Target, coenzyme PQQ synthesis protein D (PqqD) from Intrasporangiaceae: MTVYRIPKGVAFVVPDGEPDPPGVVFLMHVPDGLPQVLQNSAAWIWLSAVEGEPDVADAVAHLVGRAKHEVAADVEVFLADLVGRGLLEEEPSVP

Starting nanobody, numbered sequentially along the chain: QVQLVESGGGLVQPGRSLRLSCAASGYSILLFDIAWYRQAPGKQRELVASIDFNGSATYADSVKGRFTISRDNGKNTVYLQMNSLKPEDTAVYYCNVEQFGYWGQGTQVTVSS

Here is the predicted structure of the unmutated complex.
Amino acid sequence: MTVYRIPKGVAFVVPDGEPDPPGVVFLMHVPDGLPQVLQNSAAWIWLSAVEGEPDVADAVAHLVGRAKHEVAADVEVFLADLVGRGLLEEEPSVP
Amino acid sequence: QVQLVESGGGLVQPGRSLRLSCAASGYSILLFDIAWYRQAPGKQRELVASIDFNGSATYADSVKGRFTISRDNGKNTVYLQMNSLKPEDTAVYYCNVEQFGYWGQGTQVTVSS
């Protein structure tokens, strides 16, 4: 089970009026990065991860109305992409 | 590993139609929003149409009523139906999974008399 956190130097904003969970997140590498927008599943994946959701794929599957096995691989690919772009950071595994 | 391949471009007369395809491989498009962009020579790339994971579509004002974006999750493909084409629609068309930042190579559409 991988634990994620917000990397140092990444800021985020959830617009006012968003539902729970929000469907939009603005991300930015401060101070000089360009704003990036995550919407729908992308927003839900990132938010679930940084909020400490123990099973991100399961939580996202529930939100999109699908079985976990249908989405798990895609969630993992996107989480890896976010880490590679410095928008998400993996914490070390607990033995 | 993740690839997007656009196809269906060509040279057509004004008023005619083309259908563009964007085939994804290396992962499923099921969860993600997909967009078509275009870039004409000397201009910045512009958004043409987007379709969310539920199938809800949004269009640039310049193409509303003429273009239709659709998705076929079973074929892992997104389509752009372009009707009533005009010379100003001439551009290289790209599909993109914006959340990933992946782009295809583009397909040329030329609308000329």

All structures and binding outcomes here were computed, and none was measured.

Following p.Gln99Asp in CDR3, the target was predicted to be bound better than by the starting nanobody. Gln99 had rested against target Ala42 and Phe78, its backbone hydrogen-bonded to Arg85. Asp99 instead lay against target Gln39, paired with it backbone to backbone, and hydrogen-bonded to the Ser41 backbone. A short carboxylate suits backbone amides and probably anchored the loop. This mutant became the working design.

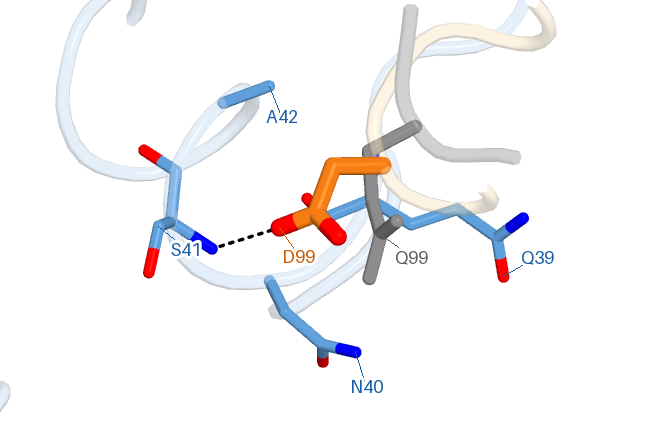
The p.Gln99Asp site, old binder laid onto the new pose, with the old side chain gray, the new orange, and target Gln39 to Ala42 blue. In every panel, a dashed line is a polar contact in that particular model; the discussion ignores those that don't recur across predictions.

The takeaway for p.Phe100Ile in CDR3 was that predicted binding held steady. Phe100 had touched target Ala42 and Phe78, whereas isoleucine reached only Phe78. A smaller hydrophobic side chain apparently sufficed, but the working design kept phenylalanine.

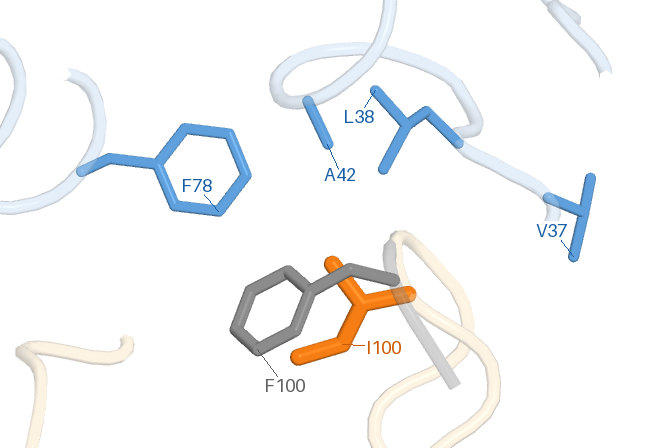
Binder p.Phe100Ile beside target Val37, Leu38, Ala42 and Phe78.

When p.Phe100Thr was applied, modelled binding went down. Threonine also kept target Phe78 and lost Ala42, so those contacts did not explain the difference from isoleucine. Its smaller, more polar side chain may have covered the aromatic ring less well. It was dropped.

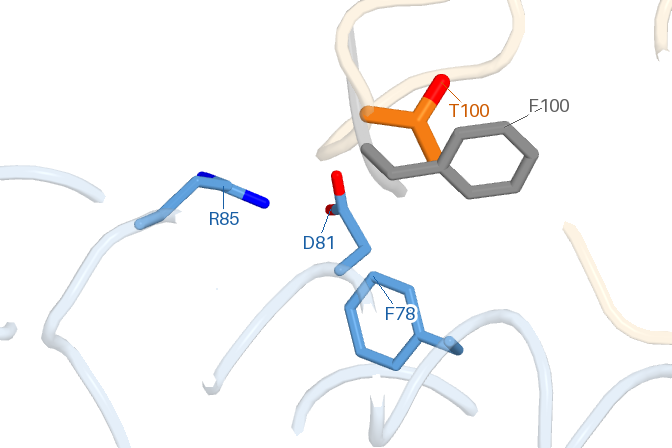
Binder p.Phe100Thr near target Phe78, Asp81 and Arg85, with the old binder laid onto the new pose.

After p.Asp33Asn in CDR1, the target was expected to be held more tightly. Asp33 had hydrogen-bonded to target Asn40, which Asn33 only grazed, so the contacts did not account for the gain. Removing a charge at the interface may have helped in this setting. Asn33 was carried forward.

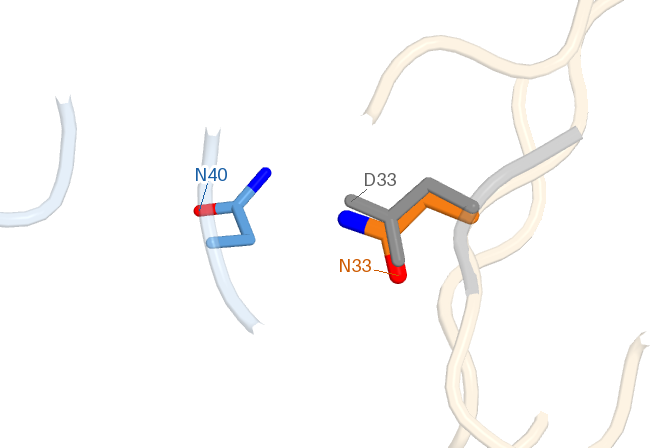
Binder p.Asp33Asn next to target Asn40.

For p.Gly26Val + p.Leu30Ser + p.Glu98Ile, the verdict was improved predicted binding. In CDR1, Leu30 had leaned on target Arg66, while Ser30 hydrogen-bonded to target Asp74 and, through its backbone, to Arg66. A small hydroxyl plausibly suited this charged patch. Binder position 26 had no lasting contact before or after, and position 98 in CDR3 kept its backbone bond to target Gln39. All three mutations entered the working design, though none could be credited alone.

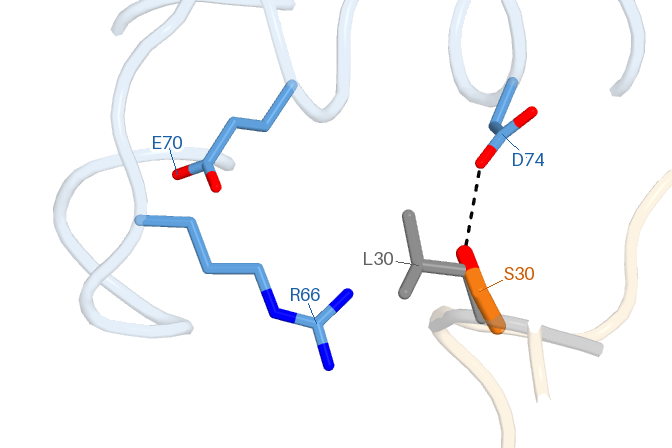
Binder p.Leu30Ser among target Arg66, Glu70 and Asp74.

With p.Phe32Tyr applied in CDR1, computed binding fell sharply. Phe32 had nestled against target Ser41, Ala42 and Phe78, but tyrosine merely brushed Ser41, Asp74 and Phe78. The added hydroxyl probably found neither room nor a good partner in this largely nonpolar spot. Phe32 stayed.

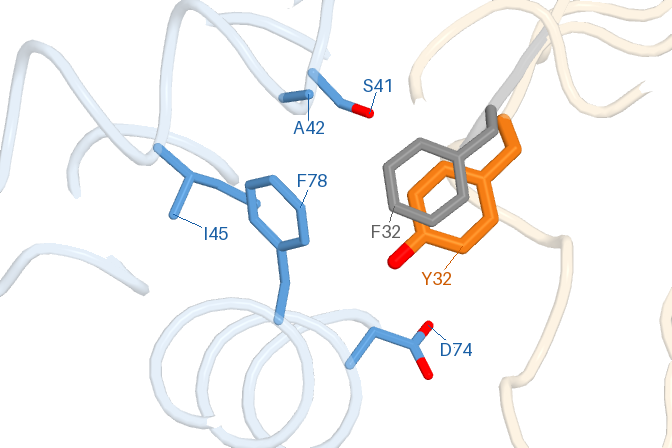
Binder p.Phe32Tyr with target Ser41, Ala42, Ile45, Asp74 and Phe78.

Following p.Phe32Met, the target was predicted to be bound worse than by the working design. Methionine retained target Phe78 but gave up Ser41 and Ala42, and several CDR3 contacts shifted. A flexible chain seemingly filled the space less well than a flat phenyl ring. The mutant was set aside.

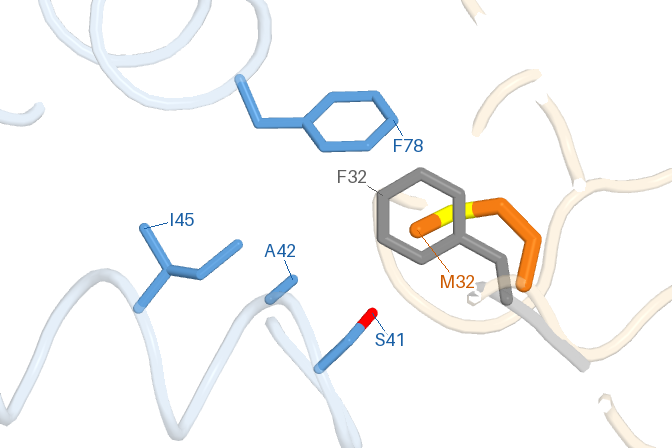
Binder p.Phe32Met with target Ser41, Ala42, Ile45 and Phe78.

The upshot of p.Ser28His + p.Ser30Arg + p.Tyr102Arg was that modelled binding deteriorated. In CDR1, His28 preserved the hydrogen bond to target Asp74. Arg30 formed a salt bridge with that aspartate and bonded to the target's Glu70 backbone, but lost the link to Arg66. In CDR3, Arg102 lost the tyrosine's faint contact with target Arg85. These contacts did not clearly explain the decline, though bulk or positive charge near the target's arginines may have contributed. None was kept.

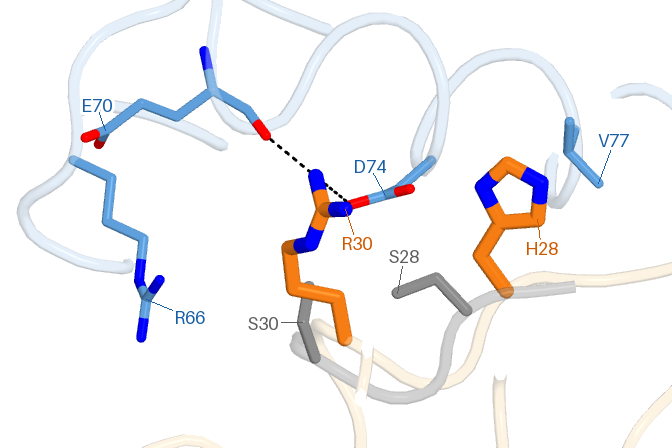
Binder p.Ser28His + p.Ser30Arg near target Arg66, Glu70, Asp74 and Val77.

When p.Ser28Asn + p.Asp99Tyr + p.Tyr102Val was introduced, predicted binding dropped steeply. The mutant could not be placed reliably on the target, so its contacts were unknown. Losing the hydrogen bonds from Asp99 to the backbone of target Ser41 and Ala42 was a plausible cause, but the other mutations could not be excluded. The working design stood.

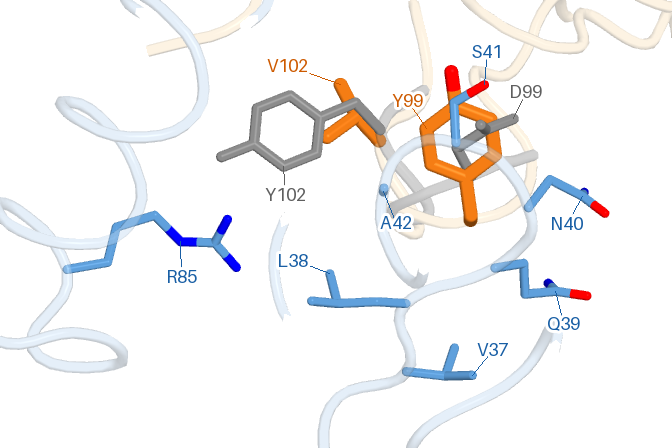
Binder p.Asp99Tyr + p.Tyr102Val, laid onto the earlier design's pose, with target Val37 to Ala42 and Arg85.

After p.Tyr27Phe + p.Ser30Trp + p.Phe100His, the target was expected to be bound far more weakly, and again no trustworthy pose emerged. Previously, Tyr27 in CDR1 had lain against target Val77 and Phe78, Ser30 had bonded to target Arg66 and Asp74, and Phe100 had met target Phe78. Tryptophan may have crowded a polar site, or histidine weakened a nonpolar contact. All three were discarded.

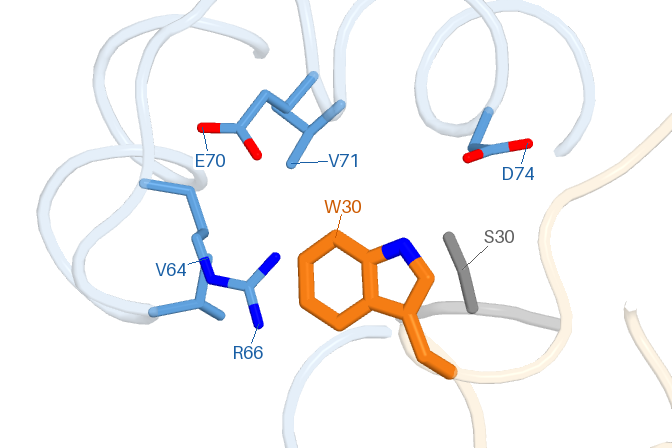
Binder p.Ser30Trp with target Val64, Arg66, Glu70, Val71 and Asp74.

The takeaway for p.Phe53Val in CDR2 was weaker predicted binding. Valine kept the backbone hydrogen bond to target Arg66 but lost the ring's contacts with Trp44 and Val64, presumably because it was too short to reach that hydrophobic patch. Phe53 was retained.

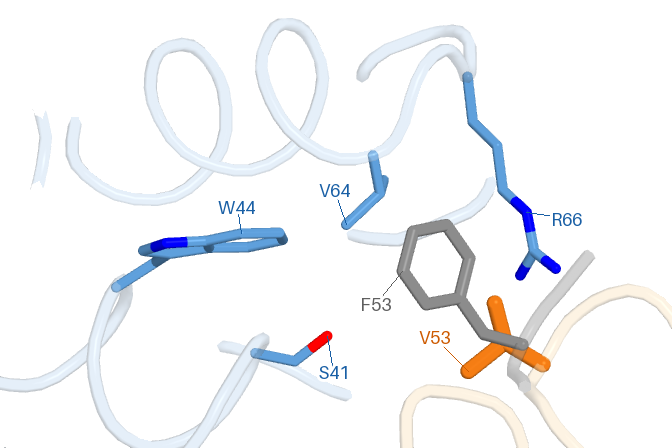
Binder p.Phe53Val beside target Ser41, Trp44, Val64 and Arg66.

With p.Tyr27Ile in place, computed binding stayed flat. Isoleucine covered target Val77 and Phe78 as tyrosine had, and also met Asp81. This helix face seemed to accept either aromatic or aliphatic packing. The working design kept Tyr27.

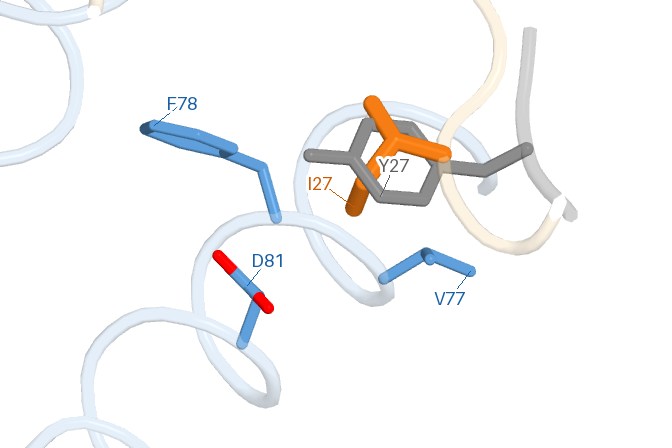
Binder p.Tyr27Ile beside target Val77, Phe78 and Asp81.

Following p.Phe100Leu, the target was predicted to be bound about as well as before. Leucine took over the contact with target Phe78, suggesting that a ring was unnecessary. Elsewhere, binder Gln1 gained a backbone hydrogen bond to target Asp81, while binder Ser30 lost its own to target Arg66. Leucine was not adopted.

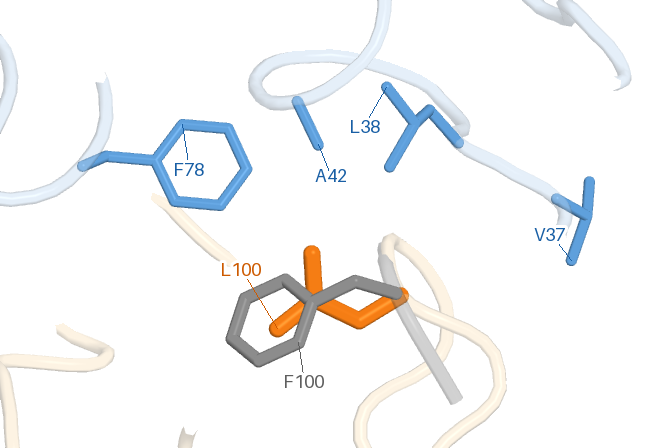
Binder p.Phe100Leu near target Val37, Leu38, Ala42 and Phe78.

For the reversion p.Asn33Asp, the verdict was that modelled binding held steady. Aspartate restored the hydrogen bond to target Asn40, which asparagine had scarcely reached. The earlier advantage of Asn33 therefore seemed either fragile or dependent on the surrounding sequence. Asn33 remained.

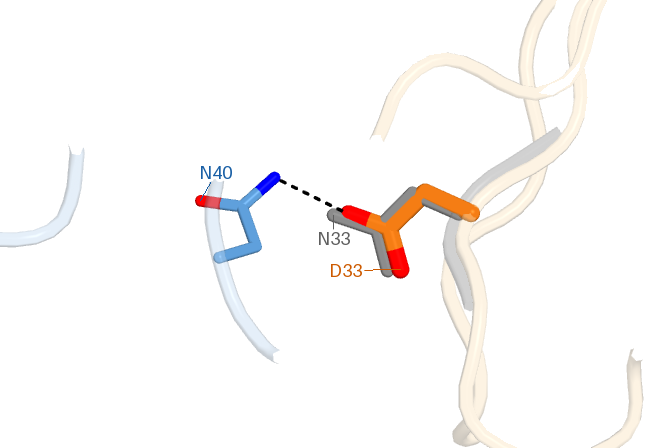
Binder p.Asn33Asp next to target Asn40.

When the reversion p.Asp99Gln was applied, predicted binding went down sharply, leaving no dependable pose. Asp99 had engaged target Gln39 and the backbone of Ser41 and Ala42, an arrangement that the longer, neutral glutamine probably could not reproduce. This single mutation isolated the importance of Asp99, which was kept.

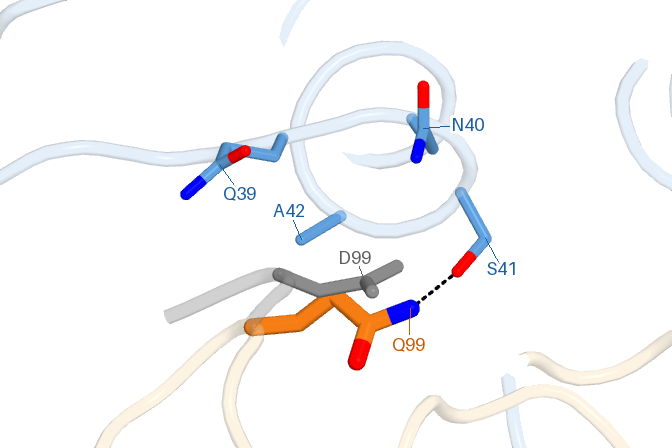
Binder p.Asp99Gln with target Gln39, Asn40, Ser41 and Ala42.

After p.Phe100Ile was retried on the current working design, the target was predicted to be bound better. Isoleucine touched target Phe78, as phenylalanine had. Binder Gln1 gained a backbone bond to target Asp81 and binder Ser30 lost one to target Arg66, just as with leucine, but binder Phe53 now also settled against Arg66. The contacts explained little beyond that. Since the same mutation had been neutral earlier, its benefit may have depended on the intervening changes. Ile100 was adopted.

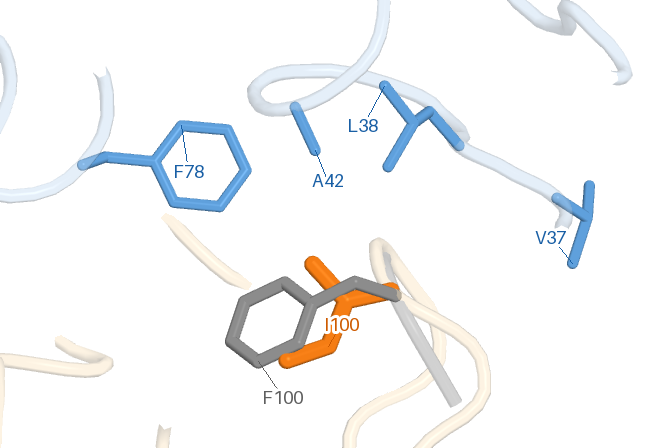
Binder p.Phe100Ile with target Val37, Leu38, Ala42 and Phe78.

The best design overall carried p.Gly26Val + p.Leu30Ser + p.Asp33Asn + p.Glu98Ile + p.Gln99Asp + p.Phe100Ile. It was predicted to bind far better than the starting nanobody, with a confidently modelled interface.

Final sequence: QVQLVESGGGLVQPGRSLRLSCAASVYSISLFNIAWYRQAPGKQRELVASIDFNGSATYADSVKGRFTISRDNGKNTVYLQMNSLKPEDTAVYYCNVIDIGYWGQGTQVTVSS

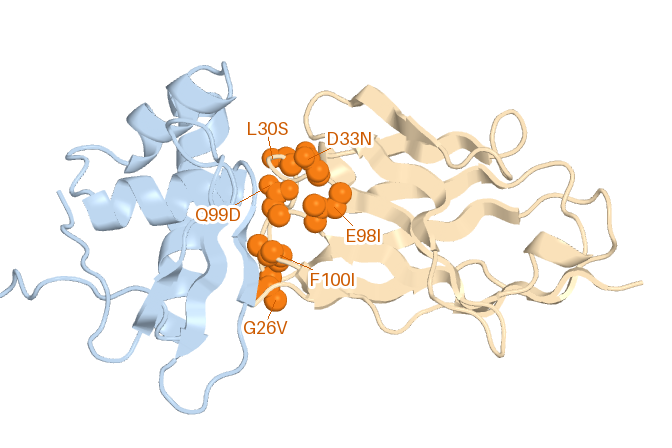
The whole final complex, with the target pale blue, the binder pale orange, and side chains that differ from the start as orange spheres.

The predictions favored a binder with aspartate at position 99, facing the target backbone from Gln39 to Ala42, and phenylalanine at positions 32 and 53, the first against target Ser41, Ala42 and Phe78 and the second against Val64 and Arg66. Further cover for target Phe78 came from binder position 27, where tyrosine or isoleucine served, and position 100, where isoleucine did best in the final setting and leucine matched phenylalanine. Serines at binder positions 28 and 30 supplied hydrogen bonds to target Asp74, although neither was tested alone. Binder position 98 bonded through its backbone, and the preference for asparagine at 33 was uncertain. The predictions argued against glutamine at 99, tyrosine or methionine at 32, valine at 53 and threonine at 100. Bulky replacements for the two serines also looked unpromising, though that evidence came only from combined mutations.